# Shaping a minibinder against mannose-6-phosphate isomerase

The target is a mannose-6-phosphate isomerase of the cupin superfamily.

Target sequence: MSDEPLDLSKALASFDALWSPRIVTRVNDYDVRVAKVEGDYMWHVHDDTDEFFLVLDGELRIFLRDDAGERAVVLPRGSVFTVPRGTEHKPSAPTGASILLFEPTGTLTVGDRHEEVPDHVDATTGHPLES

Starting minibinder: QHMSPAKIQRQIRMLKKIIRYVKRELKKARKQLKAAKGSGDKWEQRAAQRLIRRFERKLAYNEEKLRELQAQ

Co-folded model of the target and the binder:
Amino acid sequence: MSDEPLDLSKALASFDALWSPRIVTRVNDYDVRVAKVEGDYMWHVHDDTDEFFLVLDGELRIFLRDDAGERAVVLPRGSVFTVPRGTEHKPSAPTGASILLFEPTGTLTVGDRHEEVPDHVDATTGHPLES
Amino acid sequence: QHMSPAKIQRQIRMLKKIIRYVKRELKKARKQLKAAKGSGDKWEQRAAQRLIRRFERKLAYNEEKLRELQAQ
């Protein structure tokens, strides 16, 4: 880890890939990740980890579903939301967003259980920042 | 429900990529545990053990899913 503060705007500017979180720092055994997102992700679930979202720019929507049906939460810039573990969800950003994620190191981007993974989706535990 | 043969093969290819990736990460996590035991760092031992358990669960799930799709 760098012993200098990291500028999140510069970190986000350093990559173009969508839905491909970069690890910017760690706190204990948790990653702080940032991602650029646009369009729809797939429905997925993390069985043993909550997933924290903070919207840095743009607007994020998170579709959630359970036995009672499907709902959505809308996250404008500056808002936070935690998807509880075991909750099936689909993030969506029709007009794009930059987001910050906070989750345990080793959390797989596609989740523990998921619908068909599109060919372009990068199934990783996060990339280090380039440079 | 029904998946076309082409969709089944695409999903199989993706599951194989996930399994290969998870196996590499599991190997790294086991090395991390060994190093933490050597240094006596109990916090790192517990962190590595949590990571190993997480990847073992992911591996088991994806390998079972692969077997199910290959049986179709």

All structures and binding effects here are computed from models, not measured.

## Helix 2 at the target's H114 loop

The first variant changes N to E at position 62 of the binder, on helix 2, where the asparagine has no consistent contact with the target. The replacement is expected to help a great deal. The glutamate lies against target H114 and hydrogen-bonds to it, probably because its extra length brings a good acceptor within reach of the imidazole.

Elsewhere, binder Q11 settles against target V117 and binder F55 against target L108, while binder K58 trades its salt bridge with target D112 for a hydrogen bond to the target's G111 backbone. This variant becomes the current lead.

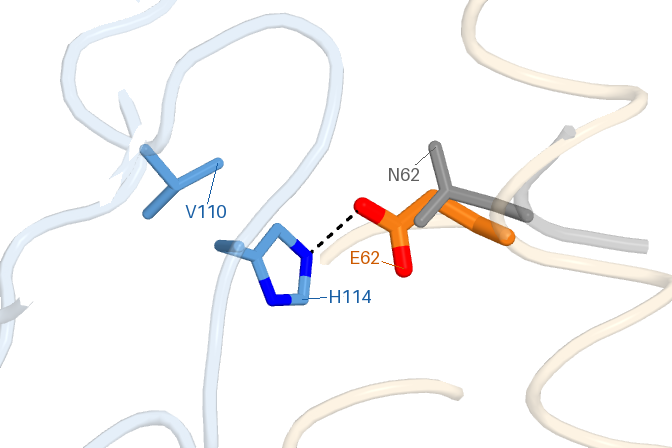
N to E at position 62, with the old side chain in gray, the new one in orange, and target V110 and H114 in blue. In every panel, a dashed line is a polar contact in that particular model; the discussion ignores those that don't recur across predictions.

Next door, Y to D at position 61 replaces a tyrosine that rests on target R113 and H114 and hydrogen-bonds to the H114 backbone. This is expected to hurt badly. The binder can no longer be placed reliably on the target, which suggests that a short, charged side chain cannot stand in for the broad ring.

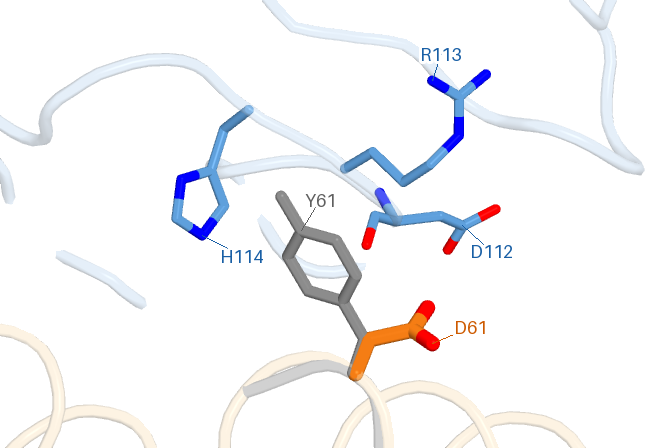
Y to D at position 61, with the variant overlaid on the earlier pose beside target D112, R113 and H114.

## The binder's N-terminus and helix 1

Q to S at position 1 alters the binder's terminal loop, where the glutamine has no lasting partner on the target. No real change in binding is expected. The serine finds no partner either, and the current lead keeps Q1.

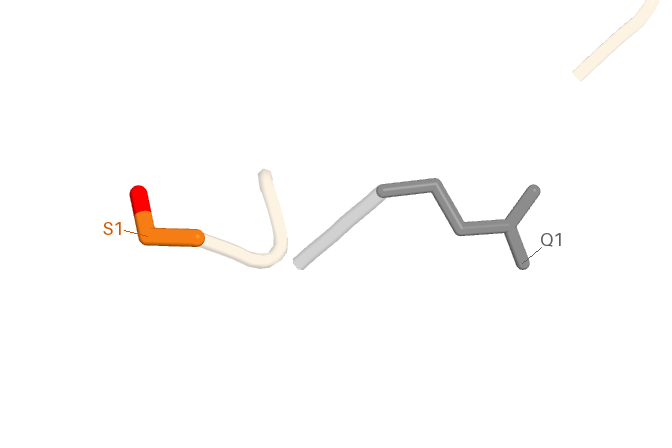
Q to S at position 1, with the old binder overlaid on the new pose and no target residue near enough to draw.

On helix 1, R to K at position 30 replaces an arginine that makes no regular contact with the target. It is expected neither to help nor to hurt. Lysine preserves the charge and likewise stays out of the interface, so it is not adopted.

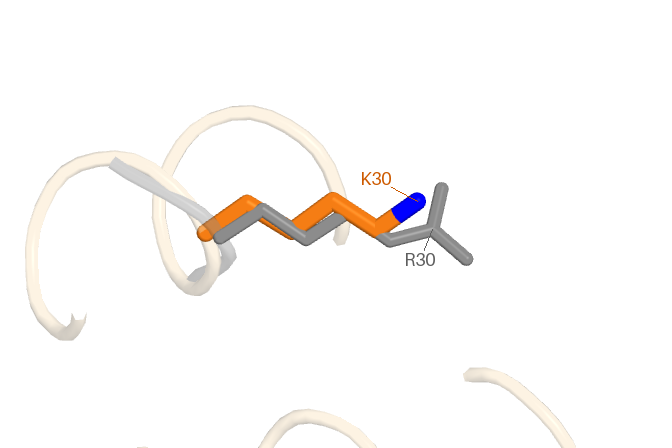
R to K at position 30, with no target residue close enough to show.

E to Q at position 25 removes the charge from a side chain that only grazes target T125. Predicted binding stays about level, and E25 remains. The glutamine brushes the same threonine, so the charge seems to matter little here.

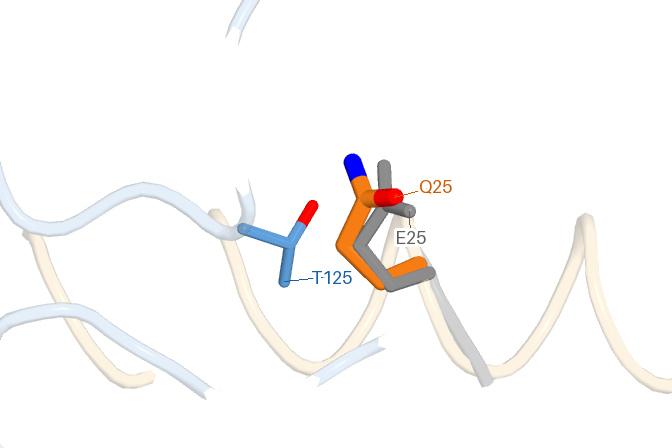
E to Q at position 25, beside target T125.

## The middle of helix 2

F to N at position 55 replaces a ring nestled against target G106, L108 and T125. The variant is expected to hurt severely. No dependable binding arrangement emerges for it. The likely reason is that a small polar amide cannot cover the nonpolar surface where these two stretches of target loop meet.

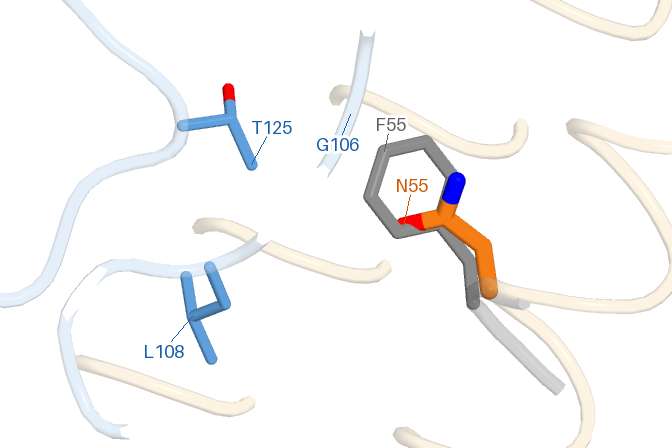
F to N at position 55, with target G106, L108 and T125.

Two turns earlier, A to H at position 47 enlarges a residue that just reaches target D29. The expected effect is negligible. The histidine does lean on target D29 and T105, and binder L51 also meets T105, but these added contacts bring no evident benefit. The current lead retains alanine.

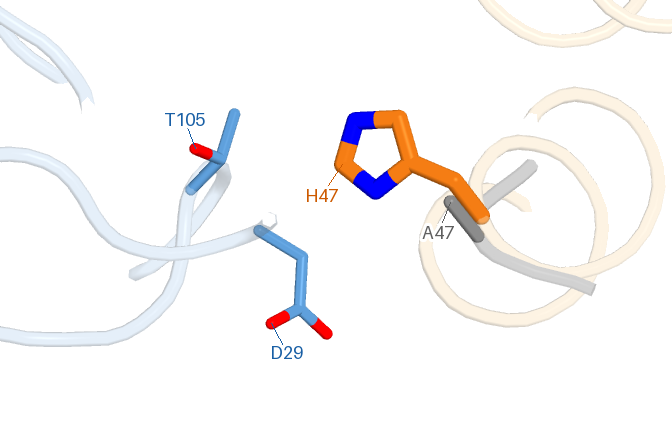
A to H at position 47, with target D29 and T105.

## Helix 1 along the target's A123 to T125 stretch

Y to N at position 21 replaces a tyrosine that lies across target L108, T124 and T125, hydrogen-bonding to both threonines and to the T125 backbone. This one is expected to hurt greatly. Asparagine merely skims target A123, while binder R54 loses its packing against target G106 and binder F55 its contact with target L108. The tyrosine thus appears both to anchor its own helix and to help seat the other.

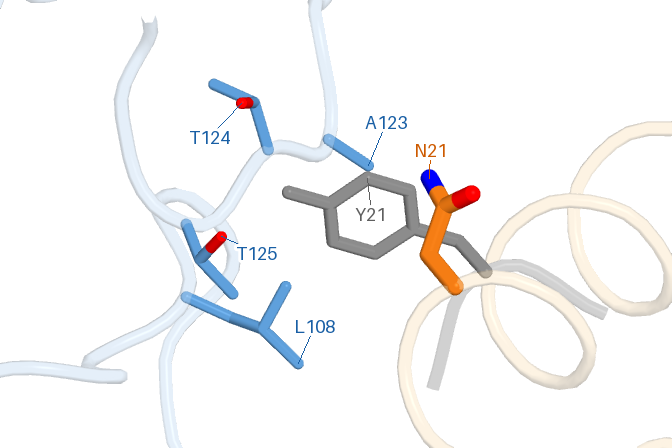
Y to N at position 21, among target L108, A123, T124 and T125.

I to V at position 18 shortens a side chain that sits against target A123. Trimming it is expected to hurt. Valine hardly reaches the alanine, so the extra carbon of isoleucine is probably needed for a snug fit.

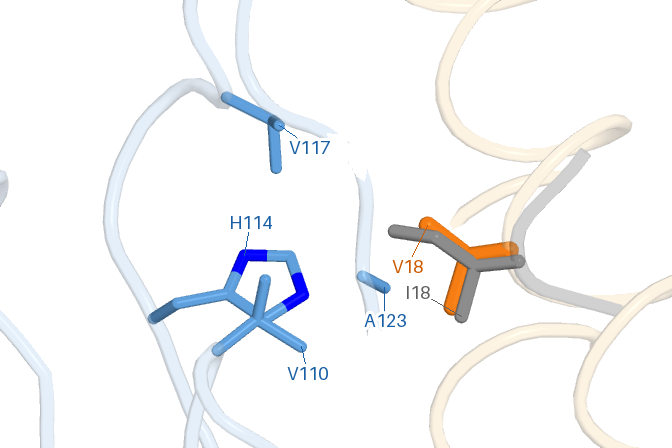
I to V at position 18, with target V110, H114, V117 and A123.

## Along the length of helix 2

K to M at position 65 replaces a lysine that lies alongside target H114 and hydrogen-bonds to its backbone. Binding is expected to be much the same. Methionine holds no persistent contact, which suggests that the lysine's interactions are dispensable, perhaps because they are exposed to water. The current lead is unchanged.

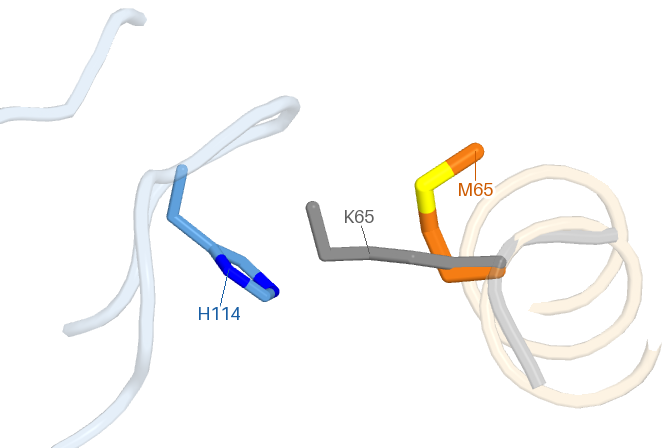
K to M at position 65, next to target H114.

R to P at position 54 removes an arginine that hydrogen-bonds to the backbone of target T105 and covers target G106. The replacement is expected to hurt. Proline makes no stable contact, and a closer approach of binder E25 to target T125 does not compensate. Lacking an amide hydrogen, proline may also disturb the helix, an effect this variant cannot separate from the lost contacts.

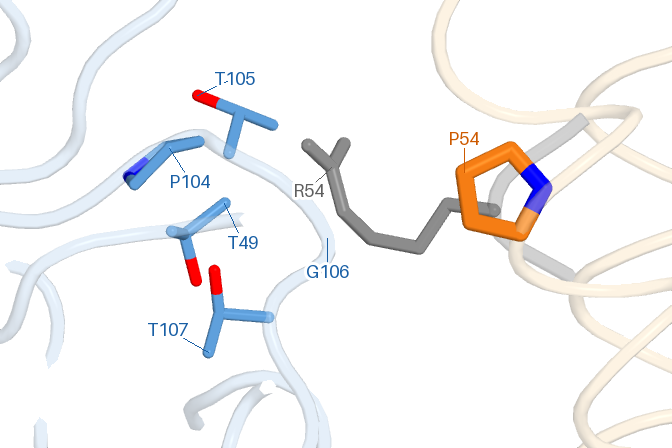
R to P at position 54, with target T49 and P104 through T107.

With A to P at position 47, we return to the alanine at the fringe of target D29. Here the change is expected to hurt. Proline presses against D29, but binder W43 loses its hold on target N28 and D29. Since the larger histidine is tolerated, distortion of the helix is a likelier cause than bulk.

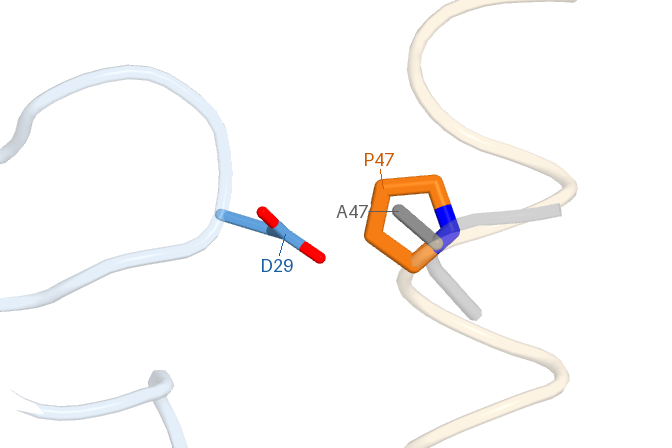
A to P at position 47, beside target D29.

## Helix 2 around the target's G111 to H114 stretch

Y to Q at position 61 puts a neutral amide in place of the tyrosine spanning target R113 and H114. It is expected to hurt heavily. Glutamine makes only glancing contact with target D47 and D112. Binder L51 gains target T105, but binder R10 loses its salt bridge to target D119, and binder Q11 and F55 no longer pack against target V117 and L108, respectively. Taken with the aspartate variant, this points to the missing ring more than to charge.

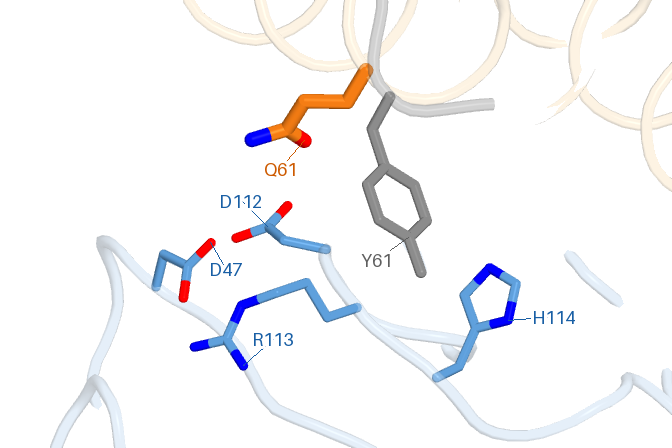
Y to Q at position 61, with target D47, D112, R113 and H114.

Y to F at position 61 removes just the hydroxyl from that tyrosine, which hydrogen-bonds to the target's H114 backbone. This too is expected to hurt, though less than aspartate or glutamine. Phenylalanine still rests on target R113 and H114, but the hydrogen bond is gone. Ring and hydroxyl both appear to contribute, and Y61 stays.

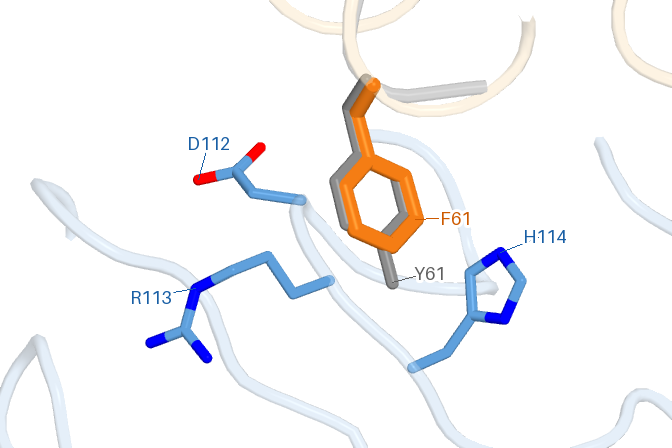
Y to F at position 61, with target D112, R113 and H114.

K to N at position 58 replaces a lysine that touches target L108 and hydrogen-bonds to the backbone of target G111. The shorter side chain is expected to help. Asparagine keeps the L108 contact and hydrogen-bonds to target D112 instead, although binder F55 slips off L108. A compact amide may be less costly to hold in place than a flexible lysine. This variant, carrying both N58 and E62, becomes the current lead.

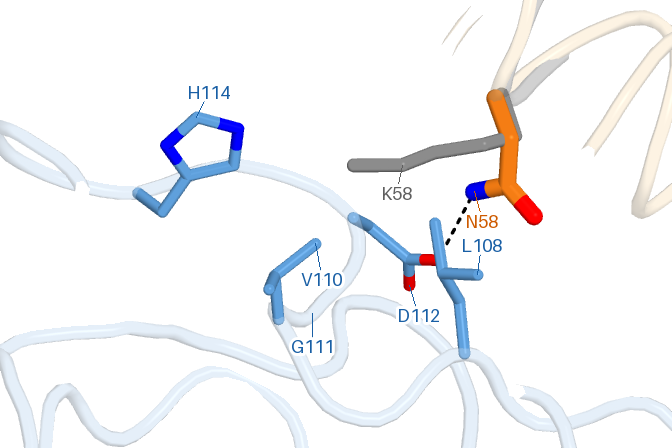
K to N at position 58, with target L108, V110, G111, D112 and H114.

R to K at position 53 exchanges an arginine with no settled target contact for another basic residue. Little difference is expected. The lysine also stays unengaged, and although binder Y21 picks up packing against target T125, the replacement is not kept.

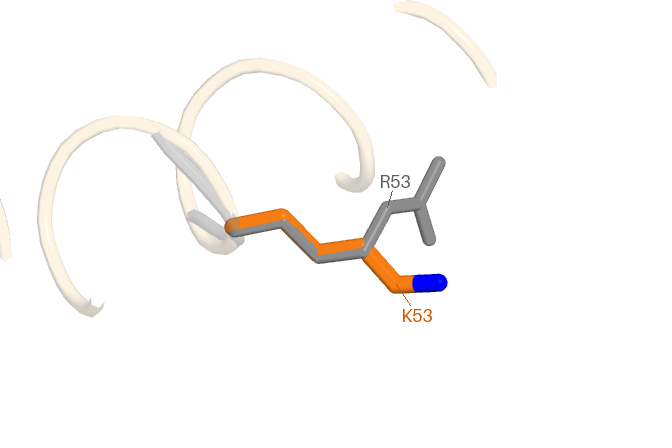
R to K at position 53, with no target residue within drawing distance.

## The whole interface

The best design combines N to E at position 62 with K to N at position 58. It is predicted to bind far better than the starting design, with a confidently modelled interface.

Final sequence: QHMSPAKIQRQIRMLKKIIRYVKRELKKARKQLKAAKGSGDKWEQRAAQRLIRRFERNLAYEEEKLRELQAQ

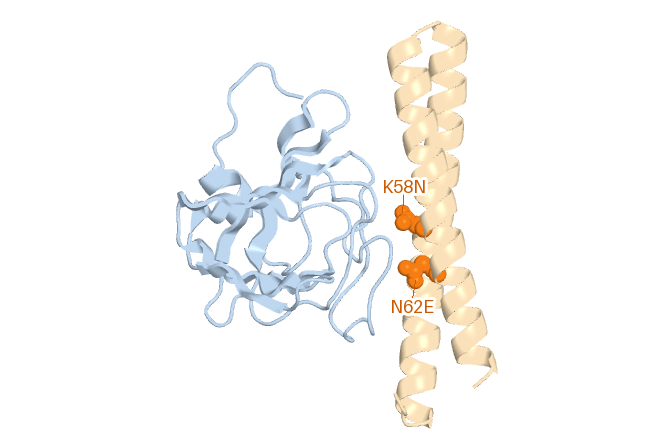
The final complex, with the target in pale blue, the binder in pale orange, and the changed side chains N58 and E62 as orange spheres.

The predictions favor a binder that lays aromatic rings across this target's loops: tyrosine at position 21 against target L108, T124 and T125, phenylalanine at 55 against target G106 and T125, and tyrosine at 61 against target R113 and H114. Around them, they prefer isoleucine to valine at 18, asparagine at 58 to bond with target D112, and glutamate at 62 to reach target H114.

The model also has binder W43 against target N28 and D29, and salt bridges from binder K7, R10, R50 and R57 to target E116, D119, D29 and D48, respectively, though no variant tests these directly. The replacements tried at binder positions 1, 25, 30, 53 and 65 make little predicted difference, as does histidine at 47. The predictions argue against exchanging the rings at 21, 55 or 61 for smaller polar side chains, dropping the hydroxyl at 61, or putting proline into helix 2 at 47 or 54.